# Minibinder variants against a transposase IS200-like protein

The target is a transposase IS200-like domain-containing protein from Gammaproteobacteria.

Target sequence: MDYETKSHCKYLIALHLILVVKYRKQLLIGELGQFLKATIKQLSMESDFDIEEIEIDKDHVHILMIISPKYSISQHVRNIKQLTTHKIWCYSPNLKKQFWKERTFWSDGYFVCSVGNASAETIRRYI

Starting binder sequence: QPPPRLYFIYSADDPDELAFFDRIFEKQKAAFEKNNFETKELARIKINGKTTIILLEAVKLPPQ

In silico complex, binder last:
């Protein structure tokens, strides 16, 4: 991961983030899976993070991303969960009805690890 | 320059989610240890009787 600048500030904060569908439902297939992938990429263009890689696996998603130190990891995670949930509900109102008690598409937890040049290849092999 | 170091953090609210993230970490641990990293659990705490937060590190060992 190269040292990157957007203006005069250099950021080297790269993360491997894993988010899991609520109840581990295997919903990230076909059109919904492709919609989610496109949605995350689109949201990054409007947010303080960049996407290096997205891999989707039925009930969870792997995201390699570069974040701004302006926000904490938990704030980035919360933002991604909220925005993607909103987009998914708009895309599939029928799916929203199936989740009628839930405020979010995602489970409450998350898995994150930091990524550096020495670790990036190892992480890519297991996502 | 300090040795390459990375941190793993995961948060889980129930045993199934915890087991899933534990399994993900175990796969990553095996991969990193094959690549000359040493891993160590730094903390495992429970919040509000519900949420478990785990913090781990992996540090690349010097070449032999």
């Amino acid at each position: 991961m190269d040292y990157e600048t957007k203006s005069h500030c250099k950021y080297l904060i790269a993360l491997h983030l894993i988010l899991v569908v609520k109840y581990r439902k295997q919903l990230l297939i076909g059109e919904l899976g492709q919609f989610l992938k496109a949605t995350i990429k689109q949201l990054s263009m409007e947010s303080d993070f960049d996407i290096e890689e997205i891999e989707i696996d039925k009930d969870h998603v792997h995201i390699l991303m570069i974040i701004s130190p302006k926000y904490s990891i938990s704030q980035h995670v919360r933002n991604i969960k909220q925005l993607t949930t909103h987009k998914i509900w708009c895309y599939s109102p029928n799916l929203k009805k199936q989740f009628w008690k839930e405020r979010t598409f995602w489970s409450d937890g998350y898995f994150v690890c930091s990524v550096g040049n020495a670790s990036a290849e190892t992480i890519r092999r297991y996502i | 320059q300090p040795p390459p170091r990375l941190y793993f953090i995961y948060s889980a609210d129930d045993p199934d989610e915890l087991a899933f993230f534990d399994r993900i970490f175990e796969k990553q641990k095996a991969a990193f240890e094959k690549n000359n990293f040493e891993t160590k659990e730094l903390a495992r705490i429970k919040i509000n009787g519900k949420t478990t937060i785990i913090l781990l590190e992996a540090v690349k060992l010097p070449p032999q």

Every structure and effect on binding described here is a prediction model's estimate, presumably reasonable but not measured.

## Round 1: position 31

The mutation A to L at position 31, in the binder's helix, leaves predicted binding about the same. Alanine only grazes target T122, and leucine finds no steady partner despite its size. Binder L6 also loses contact with target S114, and binder N35 its hydrogen bond to target T122. The starting design remains the parent, on which further mutations are made.

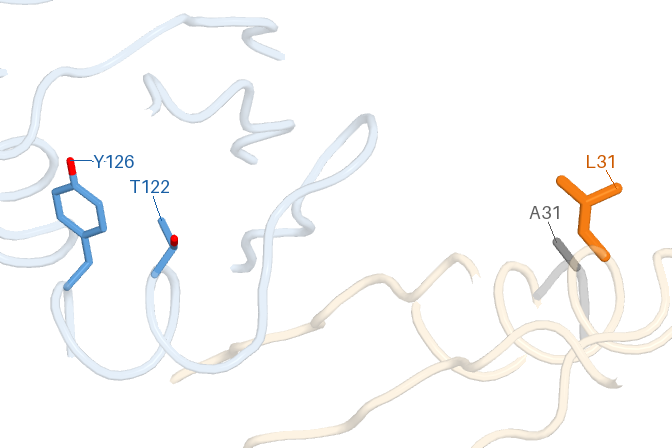
A to L at binder position 31, with the old side chain in gray, the new one in orange, and target T122 and Y126 in blue. Here and below, any dashes link polar atoms that lie close in one sampled model; some don't hold up in repeat predictions, and the text doesn't count them.

## Round 2: position 11

With S to T at position 11, in the binder's first strand, predicted binding is much stronger. Both residues form a backbone hydrogen bond with target Y110, so the contacts do not explain the gain. Threonine's branched side chain generally favors strand conformations and may steady this pairing. The variant becomes the parent.

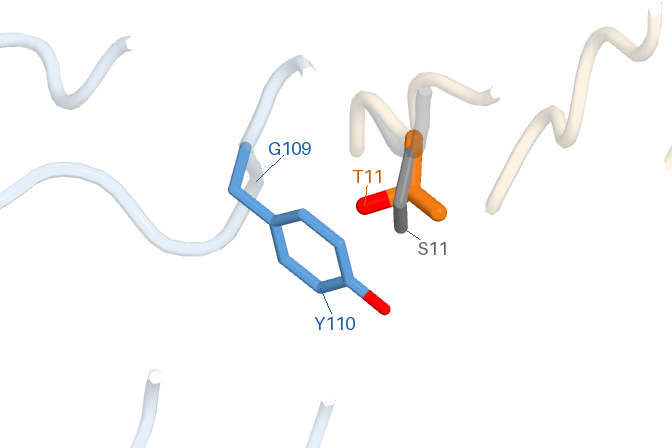
S to T at binder position 11, with target G109 and Y110.

## Round 3: position 9

Changing I to Y at position 9, on the same strand, weakens predicted binding. Tyrosine keeps isoleucine's backbone hydrogen bond with target V112, adds packing against target I73, Y110 and V112, and hydrogen-bonds to Y110. Binder E17 also gains a hydrogen bond to the backbone of target D108. These additions do not account for the decline, though the large ring may be costly to accommodate. The parent keeps I9.

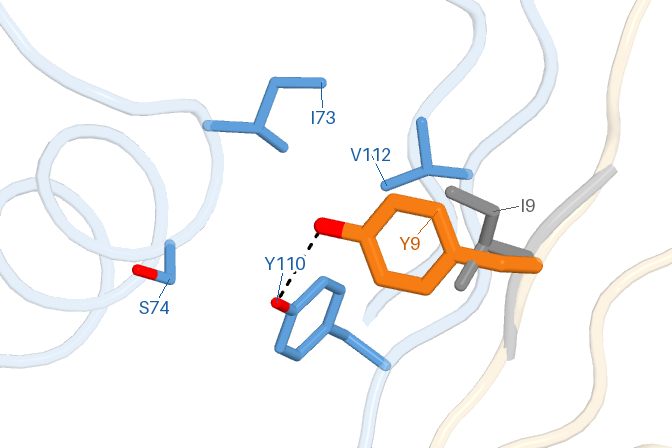
I to Y at binder position 9, with target I73, S74, Y110 and V112.

## Round 4: position 9

Predicted binding is much weaker after I to T at position 9. Threonine retains the backbone bond with target V112 and also rests against that residue. Elsewhere, binder L6 gains contact with target C113, while binder K27 leaves target Y126. Since threonine and tyrosine both carry a hydroxyl, this position may prefer a purely nonpolar side chain. The mutation is dropped.

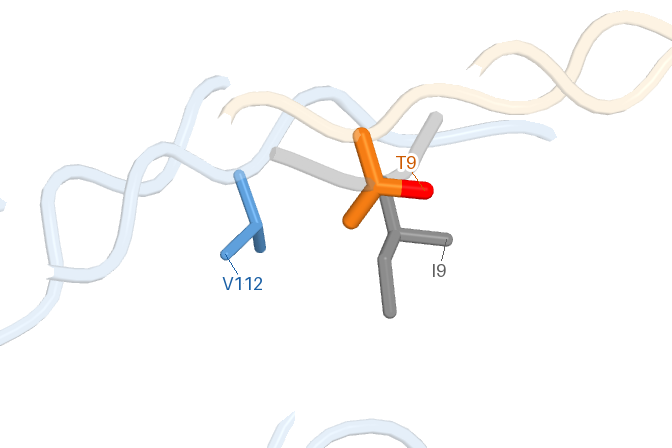
I to T at binder position 9, with target V112.

## Round 5: position 21

In the helix, F to W at position 21 makes predicted binding much weaker. Phenylalanine sits against target V20, G109, Y110 and F111, and tryptophan keeps these partners while reaching target I18. However, binder F20 loses contact with target H60, and binder Q28 its hydrogen bond to target H16. The larger ring plausibly disturbs how the helix lies on this largely nonpolar patch. The parent retains F21.

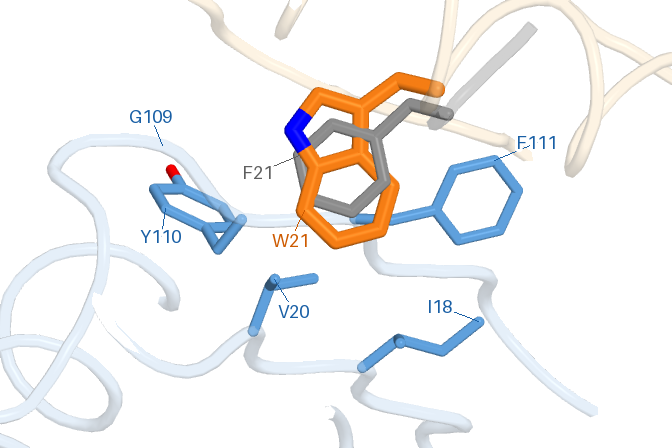
F to W at binder position 21, with target I18, V20, G109, Y110 and F111.

## Round 6: position 16

The mutation D to T at position 16, early in the helix, gives weaker predicted binding. Neither residue touches the target steadily, so direct contacts offer no explanation. A negative charge near the start of a helix often stabilizes it, and that may be what is lost. The parent is unchanged.

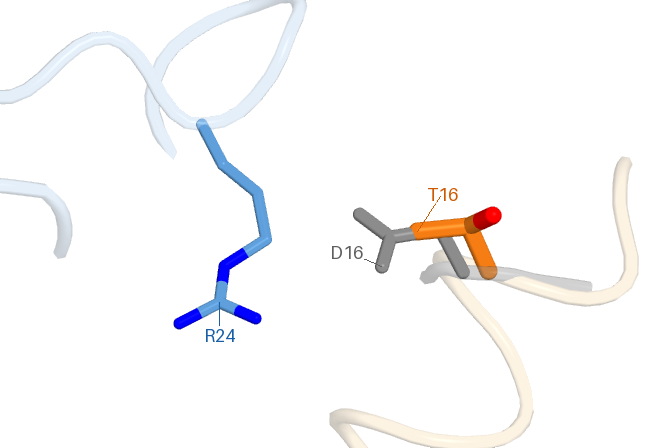
D to T at binder position 16, with target R24.

## Round 7: positions 21 and 31

Combining F to I at position 21 with A to L at position 31 leaves predicted binding much weaker. In the parent's helix, F21 covers target V20, G109, Y110 and F111, while A31 brushes target T122. The variant cannot be placed reliably, so its contacts are unknown. L31 alone is neutral in round 1, which points to the loss of the aromatic ring, although that comparison involves an earlier parent. Neither mutation is kept.

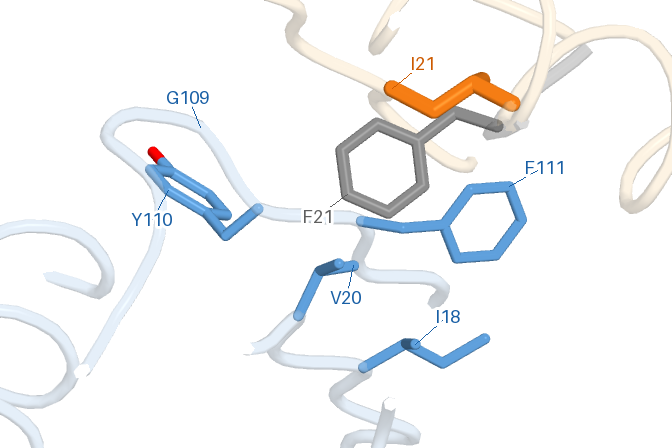
F to I at binder position 21, with the variant overlaid on the parent's pose beside target I18, V20, G109, Y110 and F111.

## Round 8: positions 6 and 21

Much weaker predicted binding follows L to Q at position 6 together with F to V at position 21. The parent's L6, on the first strand, lies against target S114 and S119, and its F21 occupies the patch around target V20 and F111. No dependable bound arrangement emerges for the variant. Valine may underfill the patch and glutamine may be too polar, but the effects cannot be separated. Both are discarded.

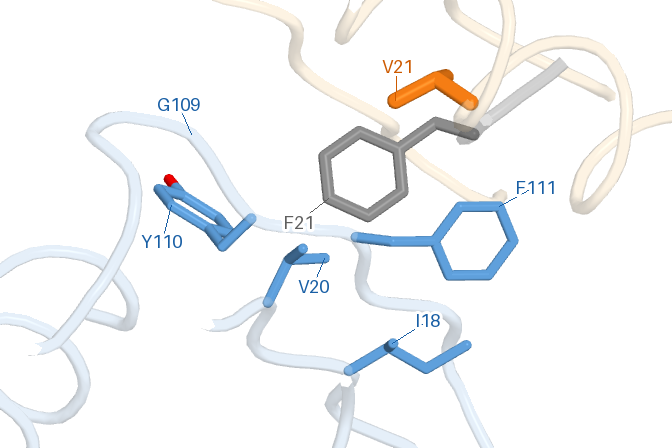
F to V at binder position 21, with the variant superimposed on the parent's pose beside target I18, V20, G109, Y110 and F111.

## Round 9: positions 21 and 28

Two helix mutations, F to L at position 21 and Q to V at position 28, greatly weaken predicted binding. They replace the ring that lies on target V20 and F111, along with a glutamine that hydrogen-bonds to target H16 and touches target F111 and Y126. The variant's placement is too uncertain to assign new contacts. Leucine may be a poor substitute for a flat ring, though V28 could also contribute. The parent stands.

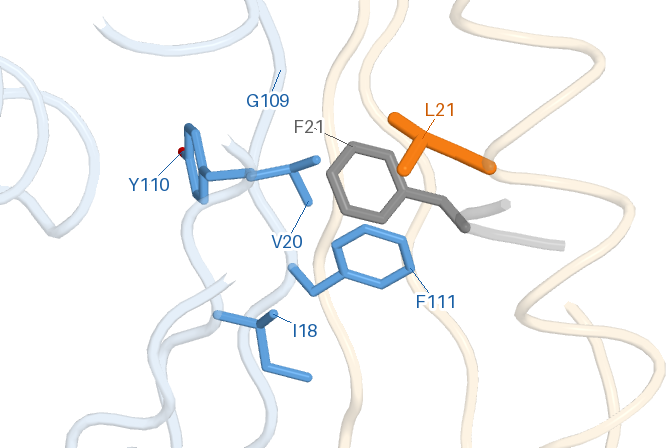
F to L at binder position 21, with target I18, V20, G109, Y110 and F111.

## Round 10: position 9

Predicted binding is stronger with I to L at position 9. Leucine preserves the backbone bond with target V112 and adds packing against it, while binder K27 loses contact with target Y126. Tyrosine and threonine also touch V112, so that contact alone is not the explanation. Leucine's nonpolar character, moderate size and shape probably suit the site together. The new parent carries L9 and T11.

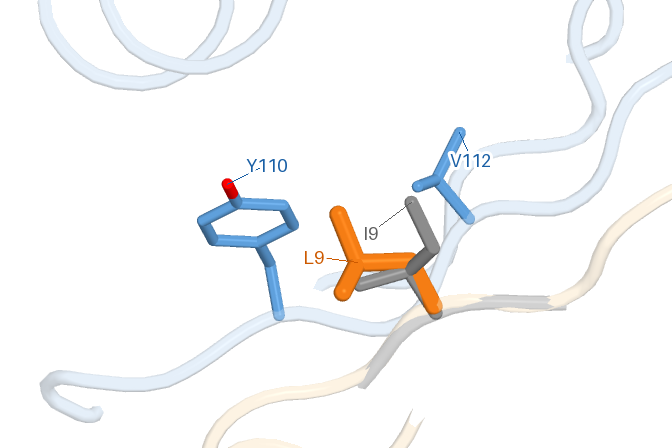
I to L at binder position 9, with target Y110 and V112.

## Round 11: position 10

On the first strand, Y to D at position 10 weakens predicted binding. Tyrosine rests on target F111, whereas aspartate only skims target Y110. The binder shifts, its I24 gaining contact with target I18 and its E17 losing a hydrogen bond to the backbone of target G109. A short, charged side chain is probably a poor partner for the ring of F111. The parent keeps Y10.

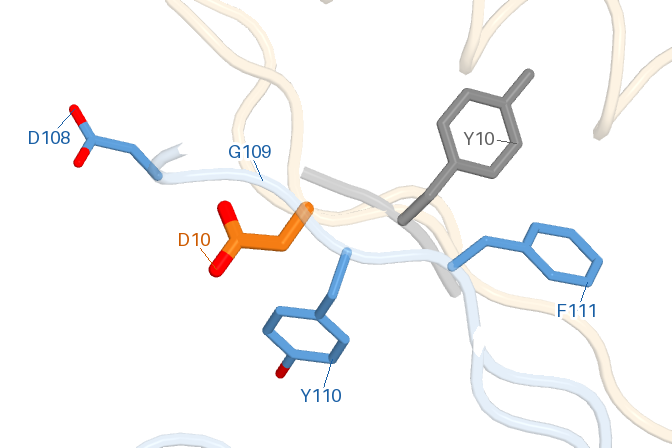
Y to D at binder position 10, with target D108, G109, Y110 and F111.

## Round 12: positions 9 and 24

When L to V at position 9 accompanies I to W at position 24, predicted binding is much weaker. In the parent, strand residue L9 pairs with and leans on target V112, and helix residue I24 touches target F111. The variant has no trustworthy position on the target. Valine may be too short or tryptophan too bulky, but neither is tested alone. Neither is carried forward.

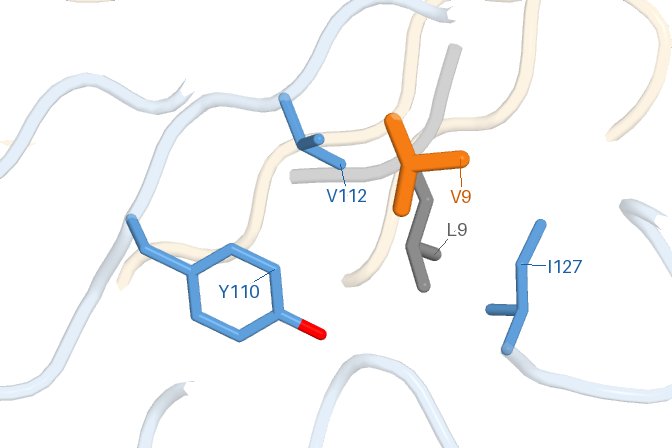
L to V at binder position 9, with target Y110, V112 and I127.

## Round 13: positions 13 and 16

Together, D to K at position 13 and D to Q at position 16 produce weaker predicted binding. Binder D13, in the loop before the helix, sits against the like-charged target D108, and lysine keeps the contact without that repulsion. Position 16 has no steady target contact before or after. The contacts therefore do not explain the decline. Losing D16 may matter, as in round 6, but an effect of K13 cannot be excluded. Both aspartates stay.

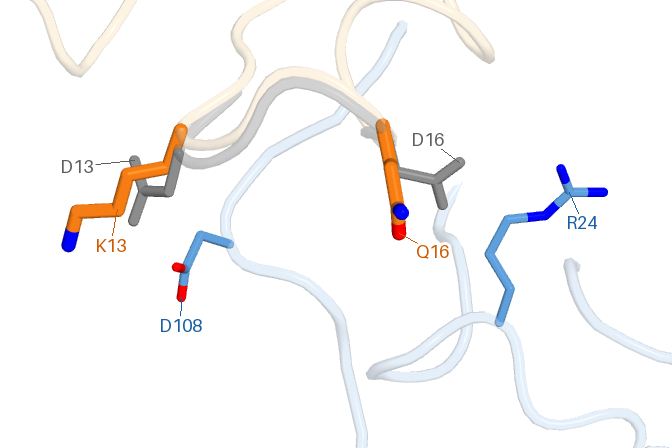
D to K at binder position 13 and D to Q at position 16, with target R24 and D108.

## Round 14: position 13

Predicted binding is essentially unchanged by D to E at position 13. Like aspartate, glutamate lies against target D108 and holds a negative charge near it. The loop appears to tolerate the extra length without benefiting from it, and the parent keeps D13.

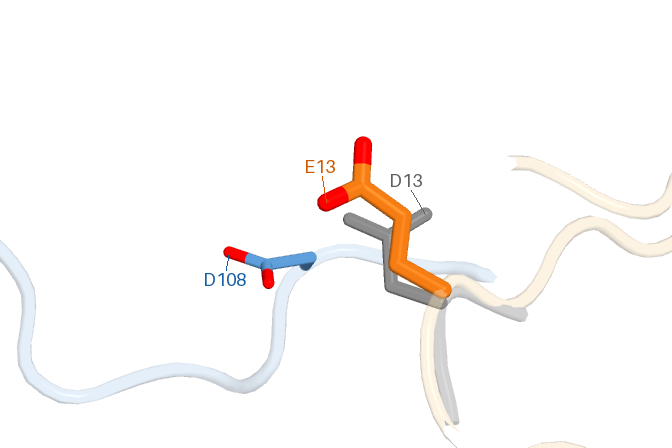
D to E at binder position 13, with target D108.

## Round 15: positions 7 and 17

Pairing Y to T at position 7 with E to T at position 17 strengthens predicted binding. On the strand, T7 keeps the backbone pairing with target S114 but loses a further hydrogen bond to that residue. In the helix, T17 keeps the hydrogen bond to target S107 and gives up the one to the backbone of target G109.

Elsewhere, binder R5 gains backbone pairing with target G116, binder L9 reaches target Y110, and the backbone of binder D13 hydrogen-bonds to target D108. Binder Q28 loses its bond to target H16. The smaller side chains may let the strand settle along more of the target, though neither mutation can be credited alone. Both enter the parent.

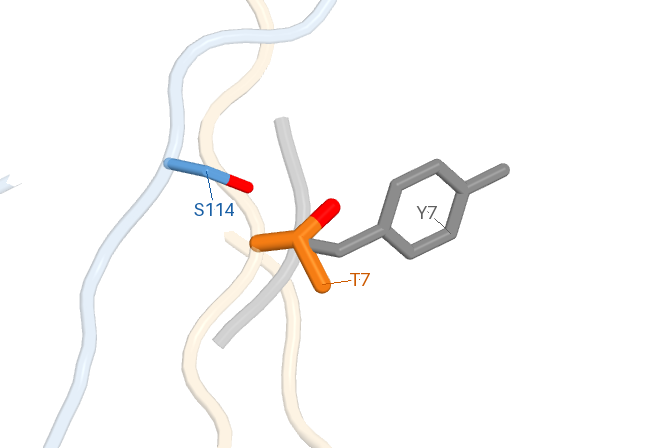
Y to T at binder position 7, with target S114.

## Round 16: position 28

The helix mutation Q to F at position 28 leaves predicted binding about level. Glutamine touches target F111, while phenylalanine also reaches target H16 and I123. Binder P4 and L6 gain contact with target A118 and S119, respectively, and the backbone of binder T7 adds a hydrogen bond to target S114. In exchange, binder R5, L6 and F32 lose their respective contacts with target G116, V115 and Y126. Gains and losses may cancel, and Q28 stays.

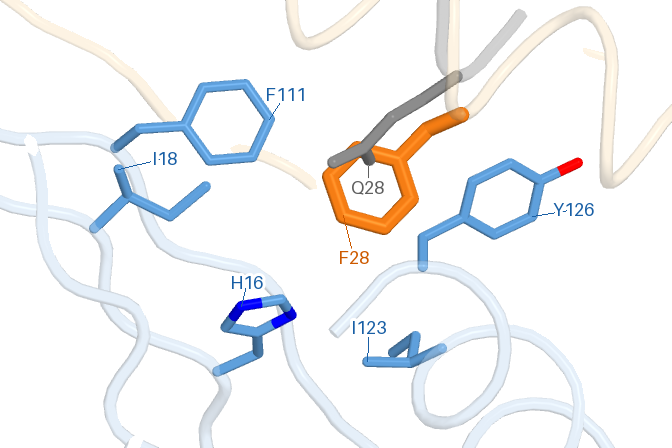
Q to F at binder position 28, with target H16, I18, F111, I123 and Y126.

## Round 17: positions 21 and 25

With F to A at position 21 and F to E at position 25, predicted binding becomes much weaker. Both rings in the parent's helix press on target F111, and F21 also meets target V20, G109 and Y110. The modelled complex is too uncertain to show what replaces these contacts. Removing the rings probably leaves a gap and puts a charge beside nonpolar surface, with each mutation's share unknown. The parent is retained.

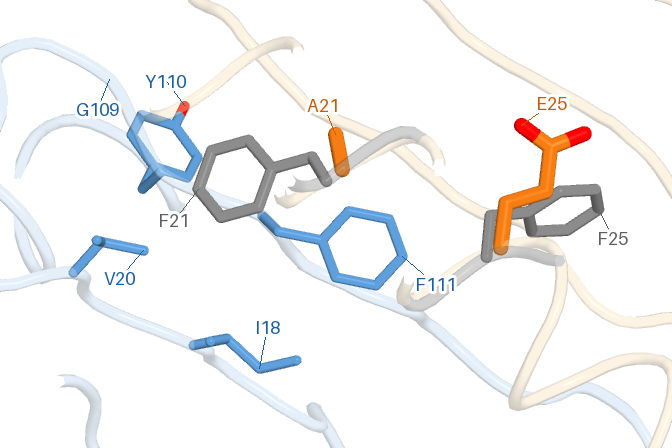
F to A at binder position 21 and F to E at position 25, with target I18, V20, G109, Y110 and F111.

## Round 18: position 37

In the second strand, F to W at position 37 makes little difference to predicted binding. Phenylalanine touches target Y126, whereas tryptophan has no consistent partner, and binder F32 also leaves Y126. Meanwhile, binder T7 reaches target A120 and binder L9 reaches target I127. Packing on Y126 thus appears dispensable or replaceable. The mutation is not adopted.

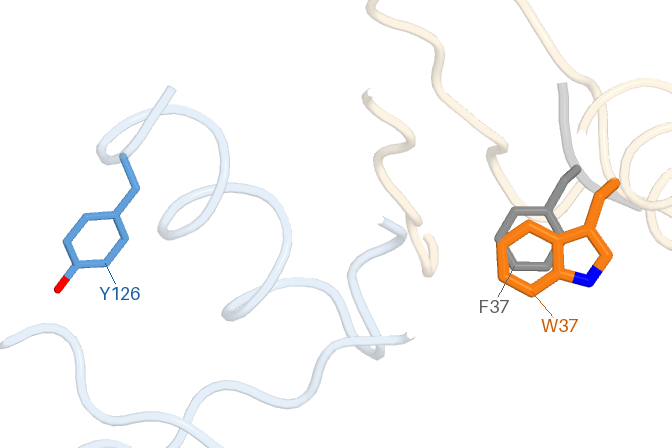
F to W at binder position 37, with target Y126.

## The resulting design

The best design overall is the parent established in round 15, with much stronger predicted binding than the start. It carries Y to T at position 7, I to L at position 9, S to T at position 11 and E to T at position 17, and its interface is predicted with confidence.

Final binder sequence: QPPPRLTFLYTADDPDTLAFFDRIFEKQKAAFEKNNFETKELARIKINGKTTIILLEAVKLPPQ

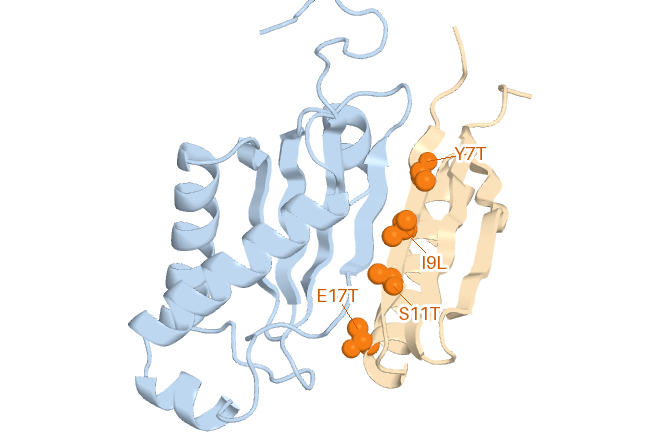
The whole final complex, with the target in pale blue, the binder in pale orange, and side chains that differ from the start as orange spheres.

## What this target wants from a binder

The predictions favor a strand whose backbone, at binder positions 5, 7, 9 and 11, pairs with target G116, S114, V112 and Y110. Side chains matter even when that pairing is preserved. Threonine is much preferred to serine at position 11, and position 9 does best with leucine, ahead of isoleucine, tyrosine and threonine. Position 10, beside target F111, prefers tyrosine to aspartate. Threonines at positions 7 and 17 are favored as a pair.

The predictions also favor a helix that covers target I18, V20 and F111 with nonpolar side chains, here binder F20, F21, I24 and F25. Phenylalanine at position 21 has the clearest support: every variant lacking it has much weaker predicted binding, although only tryptophan is tested alone. Binder D16 is worth keeping despite having no steady target contact, while the larger hydrophobic residues tried singly at positions 28, 31 and 37 bring no clear gain.

The changes to avoid are resizing the ring at position 21, placing small polar residues at positions 9 or 10, and removing the charge at position 16. Extra contacts alone are a poor guide, since binder Y9 and W21 each touch more of the target yet weaken predicted binding.